A binder to this site on a helix-turn-helix transcriptional regulator from Streptomyces faced a chemically mixed surface. Positively charged arginines lay alongside histidines, small hydroxyl-bearing residues, exposed backbone and a nonpolar patch. Covering such a surface costs polar groups their water, so each side chain had to repay that cost through hydrogen bonding, charge pairing or close fit. All structures and binding effects described here came from computation rather than measurement.

Target sequence: MPDEDLRAVTATAFGTGPGSDALVARYFLRMAGEAAGFDDAAGRQVAATALDLLALLIAERRGRLAPASPESARTTLVRVQDHIMRRLSDPDLCPAGIAAAHFMSVRSLHKLFQAEGLTVGGWIRLQRLERSRRDLLRPDAQSGGVAAVARRWGFVSPSHFSRSFRAAYGMTPSQWQFDATPDARSATLAG

Starting design, a 64-residue minibinder: MMSEEEKERRIREAQAGKSPREQDEIAKDMHLDYADDLFDHGAPIAEVRRIYQKADAVLDRLEA

The binder met the target through its second and third helices. Each mutant carried one substitution in the binder and was compared with the baseline, the best design up to that point, which was initially the starting design.

## Mutant 1: position 39

With p.Phe39Tyr, the design was expected to be about as strong a binder as the baseline. Phe39, in helix 2, lay against target Leu93, Cys94, Pro95, Gly121 and Ile124. Tyrosine lost touch with Ile124 but kept the rest and hydrogen-bonded to the Leu93 backbone, a trade that apparently came out even. The substitution was not retained.

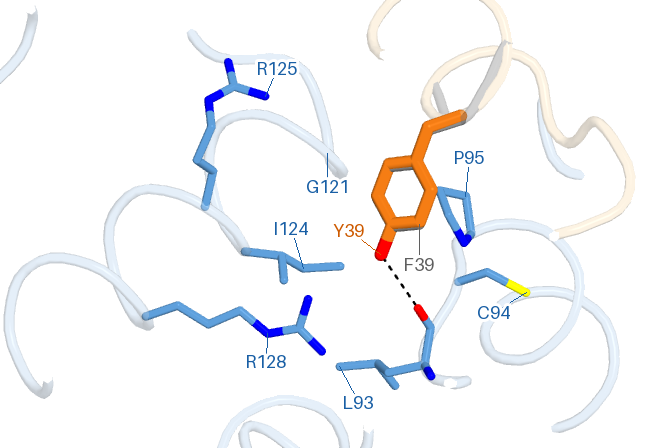
Close-up of p.Phe39Tyr near target Leu93, Cys94, Pro95 and Ile124, with the old side chain gray, the new one orange and target residues blue. The close-ups each come from a single predicted structure, whose polar contacts are dashed; the text follows the consensus of the predictions, so the two can differ.

## Mutant 2: position 32

The p.Leu32Trp mutant was expected to be a far weaker binder. Like leucine, tryptophan at this helix 2 position contacted target Ser159, His160 and Arg163. However, binder Asp29 and Asp36 lost their bonds to Arg163, and binder Asp40 moved its hydrogen bond from the backbone of target Gly121 to that of Gly122. The bulky indole may have forced the helix to sit differently.

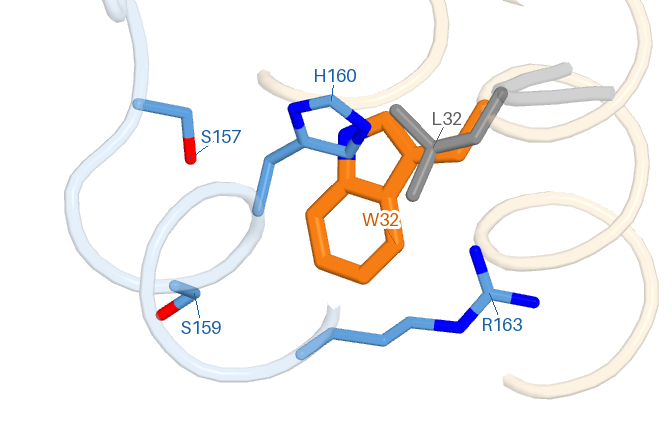
The p.Leu32Trp substitution beside target Ser159, His160 and Arg163.

## Mutant 3: position 39

A weaker binder was expected from p.Phe39Trp. The larger ring still met target Cys94, Pro95, Gly121 and Ile124, but not Leu93. Binder Ile45 gained contact with target Asp92, while binder Asp40 lost its hydrogen bond to Gly121 and Asp36 no longer rested against target Arg125. The patch seemed to accommodate an indole only by disturbing its neighbours.

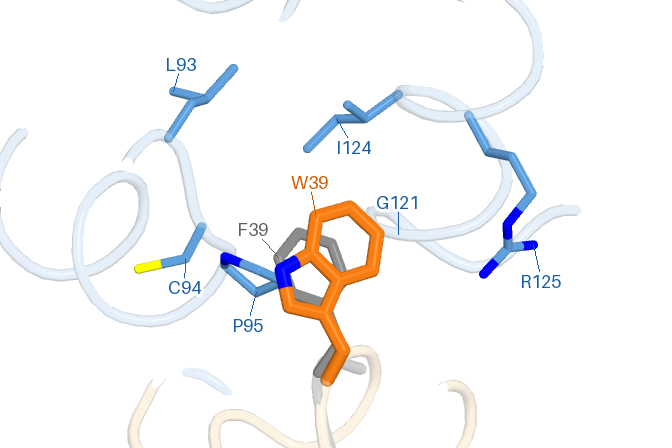
The p.Phe39Trp substitution with target Leu93, Cys94, Pro95, Gly121 and Ile124.

## Mutant 4: position 40

The design bearing p.Asp40Ala was expected to be a much weaker binder. Asp40, in helix 2, had hydrogen-bonded to target Thr119 and the Gly121 backbone and formed a salt bridge with Arg125. Alanine preserved only the bond from its own backbone to target His110. The carboxylate had probably anchored this end of the helix, a role that a methyl group could not fill.

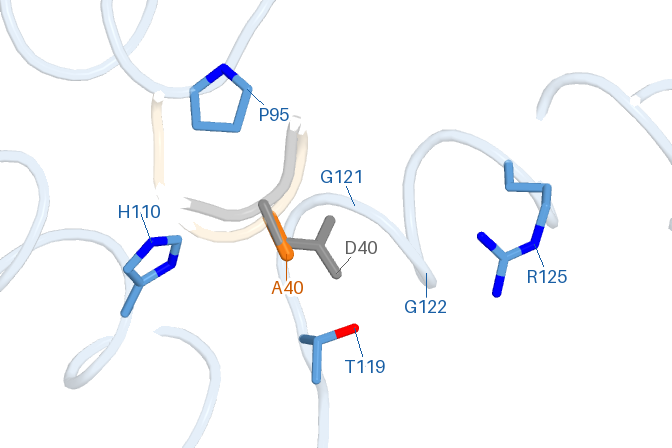
The p.Asp40Ala substitution among target His110, Thr119, Gly121 and Arg125.

## Mutant 5: position 32

After p.Leu32Arg, the design was expected to be a far weaker binder. The mutant could not be placed reliably on the target, so its contacts were unknown. Leucine had sat against target His160 and Arg163, and a long, positively charged side chain there would plausibly have been both crowded and repelled.

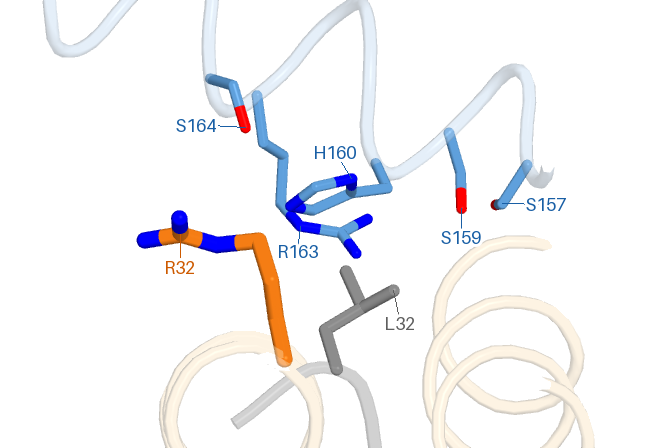
The p.Leu32Arg substitution with target Ser159, His160 and Arg163.

## Mutant 6: position 32

The p.Leu32Ile mutant was expected to be a comparable binder to the baseline and was not carried forward. Isoleucine kept leucine's contacts with target Ser159, His160 and Arg163, consistent with a preference for a medium-sized aliphatic group. Binder Asp29 and Asp36 lost the same bonds to Arg163 as with tryptophan, so those losses alone could not account for the tryptophan result.

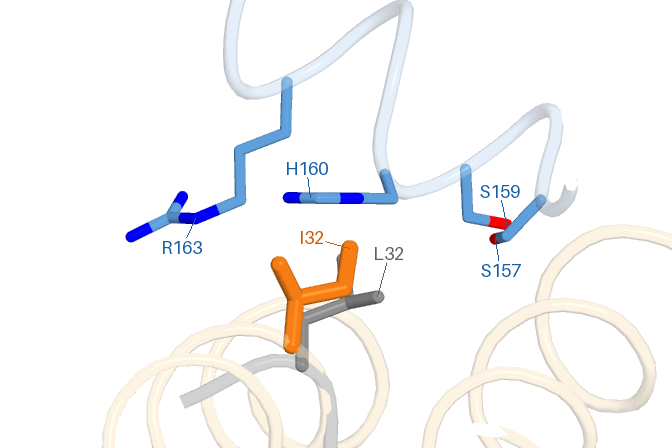
The p.Leu32Ile substitution next to target Ser159, His160 and Arg163.

## Mutant 7: position 33

Introducing p.Asp33Tyr gave a design expected to be a weaker binder. Asp33, in helix 2, had formed a salt bridge with target Arg163, whereas tyrosine only grazed that residue. Binder Asp40 also exchanged its hydrogen bond to target Gly121 for simple contact. The neutral ring apparently offered little in return for the lost charge pair.

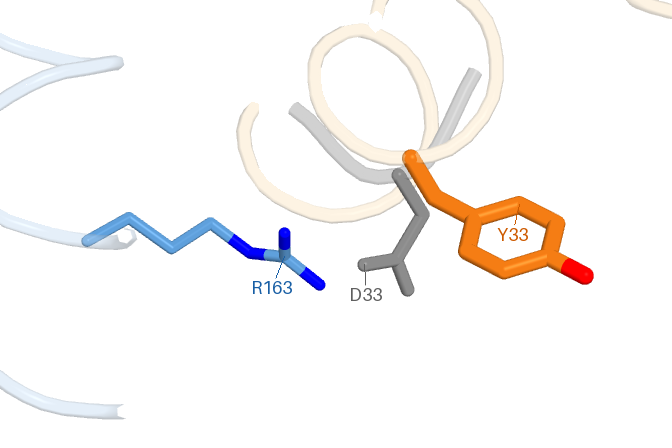
The p.Asp33Tyr substitution and target Arg163.

## Mutant 8: position 32

A much weaker binder was expected with p.Leu32Asp. Of leucine's target partners, aspartate retained only His160, and it made no salt bridge with nearby Arg163. Binder Asp29 and Asp36 also lost their bonds to that arginine. A short carboxylate probably covered the surface poorly and was costly to bury among the binder's other acidic residues.

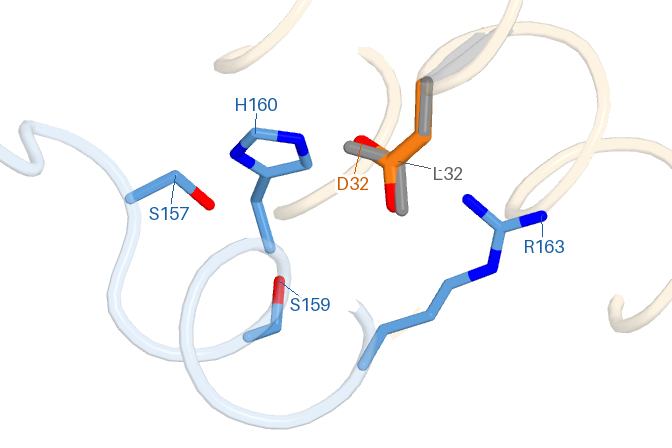
The p.Leu32Asp substitution near target Ser159, His160 and Arg163.

## Mutant 9: position 39

For p.Phe39Leu, the expectation was a binder of about unchanged strength, and the baseline kept phenylalanine. Leucine reached target Cys94 and Pro95 but not Leu93, Gly121 or Ile124, and binder Asp40 lost its salt bridge with target Arg125. This tolerance suggested that nonpolar cover over Cys94 and Pro95 mattered more than aromaticity.

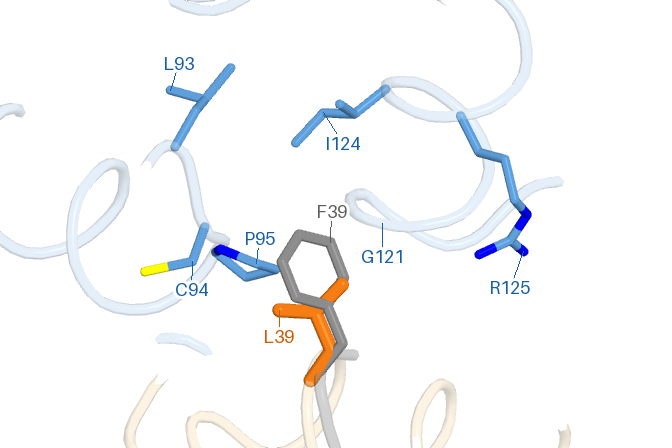
The p.Phe39Leu substitution with target Leu93, Cys94, Pro95 and Ile124.

## Mutant 10: position 52

The p.Tyr52Leu mutant was expected to be a stronger binder and became the baseline. Tyr52, in helix 3, had lain against target Ser157 and His160 and hydrogen-bonded to the histidine. Leucine kept the contacts without the hydrogen bond, and binder Asp40 lost its interactions with target Thr119. These losses did not explain the gain, although the smaller side chain may have fitted more comfortably.

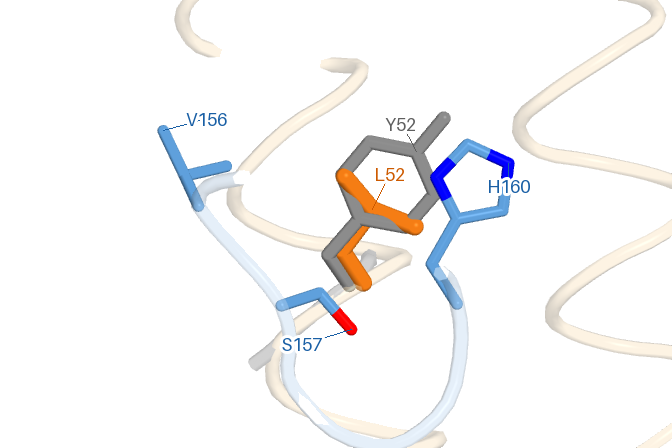
The p.Tyr52Leu substitution beside target Val156, Ser157 and His160.

## Mutant 11: position 59

Added to the Leu52 baseline, p.Leu59Tyr was expected to yield a stronger binder, and it too was carried forward. Leu59, further along helix 3, had touched only target Ser159, whereas tyrosine also reached Pro158. Aromatic rings often stack favorably against proline, which may have contributed here. A new salt bridge between binder Asp29 and target Arg163 could also have helped.

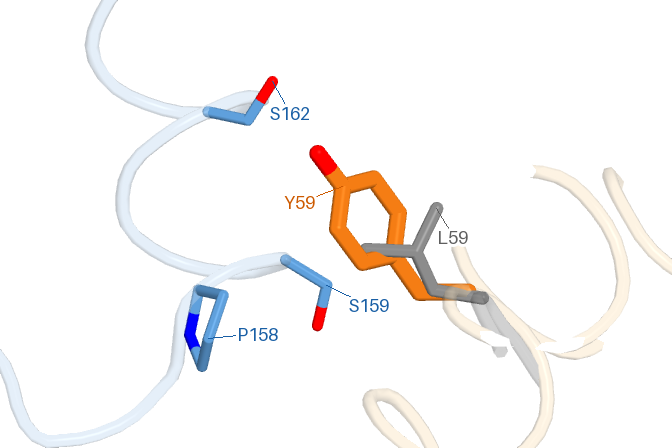
The p.Leu59Tyr substitution with target Pro158, Ser159 and Ser162.

## Mutant 12: position 39

Relative to the baseline containing Leu52 and Tyr59, the p.Phe39Glu mutant was expected to be a far weaker binder. Glutamate formed a salt bridge with target Arg125 but gave up all of phenylalanine's contacts, including Cys94 and Pro95. Binder Asp29 lost its salt bridge with target Arg163, and Asp40 its hydrogen bond to Gly121. The new charge pair seemed a poor replacement for covering the nonpolar patch.

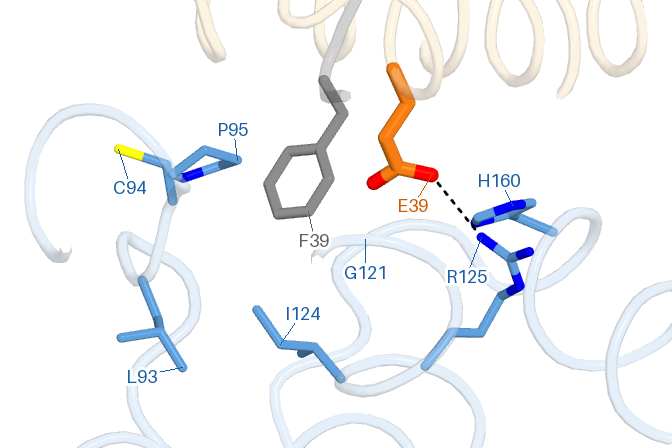
The p.Phe39Glu substitution near target Cys94, Pro95, Ile124 and Arg125.

## Mutant 13: position 36

With p.Asp36Lys, a much weaker binder was expected. Asp36, in helix 2, had linked target Arg125 and Arg163 through salt bridges and hydrogen-bonded to His160. No trustworthy bound arrangement emerged for the mutant. Reversing the charge between these arginines most likely turned attraction into repulsion.

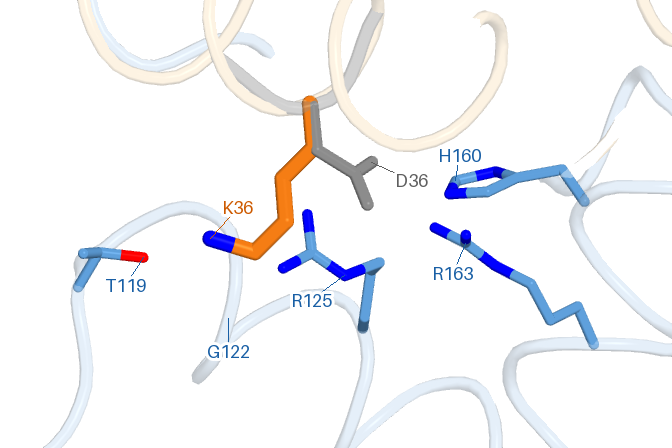
The p.Asp36Lys mutant laid onto the baseline's pose, with target Arg125, His160 and Arg163.

## Mutant 14: position 33

The p.Asp33Glu substitution gave a design expected to be a weaker binder. Glutamate maintained the salt bridge with target Arg163, but the arginine lost its hydrogen bond to the binder's Asp29 backbone and its salt bridge with Asp36. The extra methylene may have held Arg163 less favorably. Because isoleucine at position 32 had tolerated the same losses, this explanation remained tentative.

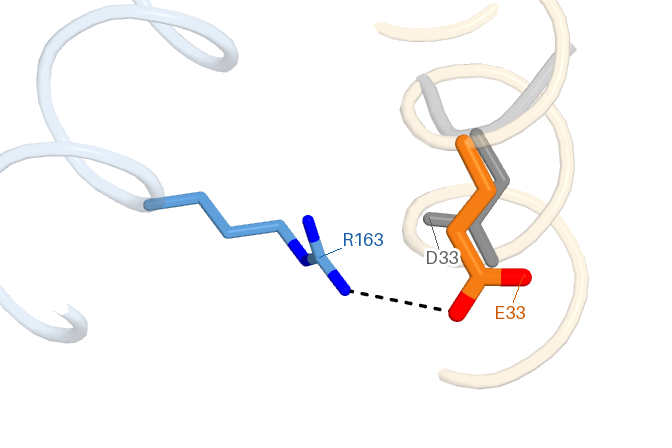
The p.Asp33Glu substitution and target Arg163.

## Mutant 15: position 52

The p.Leu52Ile mutant was expected to be a far weaker binder. Isoleucine made only glancing contact with target Ser157 and His160, against which leucine had rested. Binder Lys28 lost contact with target Ser159, and Asp29 and Asp36 lost bonds to Arg163. Branching nearer the backbone probably left the side chain the wrong shape to reach this surface.

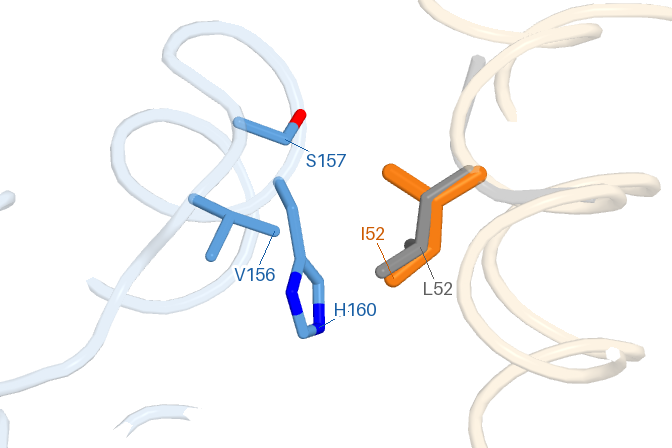
The p.Leu52Ile substitution beside target Val156, Ser157 and His160.

## The resulting design

The best design overall was p.Tyr52Leu+p.Leu59Tyr. It was expected to be a far stronger binder than the starting design, and its interface was predicted with confidence.

Final sequence: MMSEEEKERRIREAQAGKSPREQDEIAKDMHLDYADDLFDHGAPIAEVRRILQKADAVYDRLEA

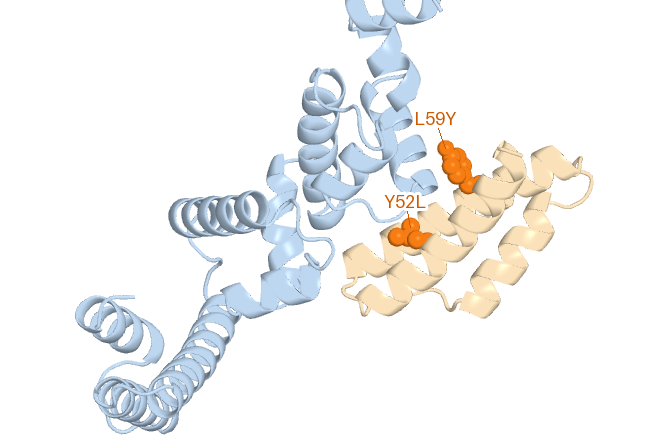
The whole final complex, with the target pale blue, the binder pale orange and the side chains that differ from the start as orange spheres.

The predictions favored short acidic side chains along binder helix 2: Asp33 facing target Arg163, Asp36 between Arg125 and Arg163, and Asp40 at Thr119 and the Gly121 backbone. Between these, they favored uncharged side chains of moderate size: leucine or isoleucine at position 32, against target Ser159, His160 and Arg163, and phenylalanine, tyrosine or leucine at position 39, over Cys94 and Pro95.

On helix 3, they favored leucine at position 52, against target Ser157 and His160, and tyrosine at position 59, against Pro158 and Ser159. Binder Arg49, paired with target Asp92, and binder Asp56, hydrogen-bonded to Ser157 and Ser159, also belonged to the interface but were not varied.

The changes to avoid, by these predictions, were positive charge at position 32 or 36, an acid or tryptophan at 32 or 39, and removal of the carboxylate at 33 or 40. Shape appeared to matter as well as chemical class, since even glutamate for aspartate at 33 and isoleucine for leucine at 52 were expected to weaken binding.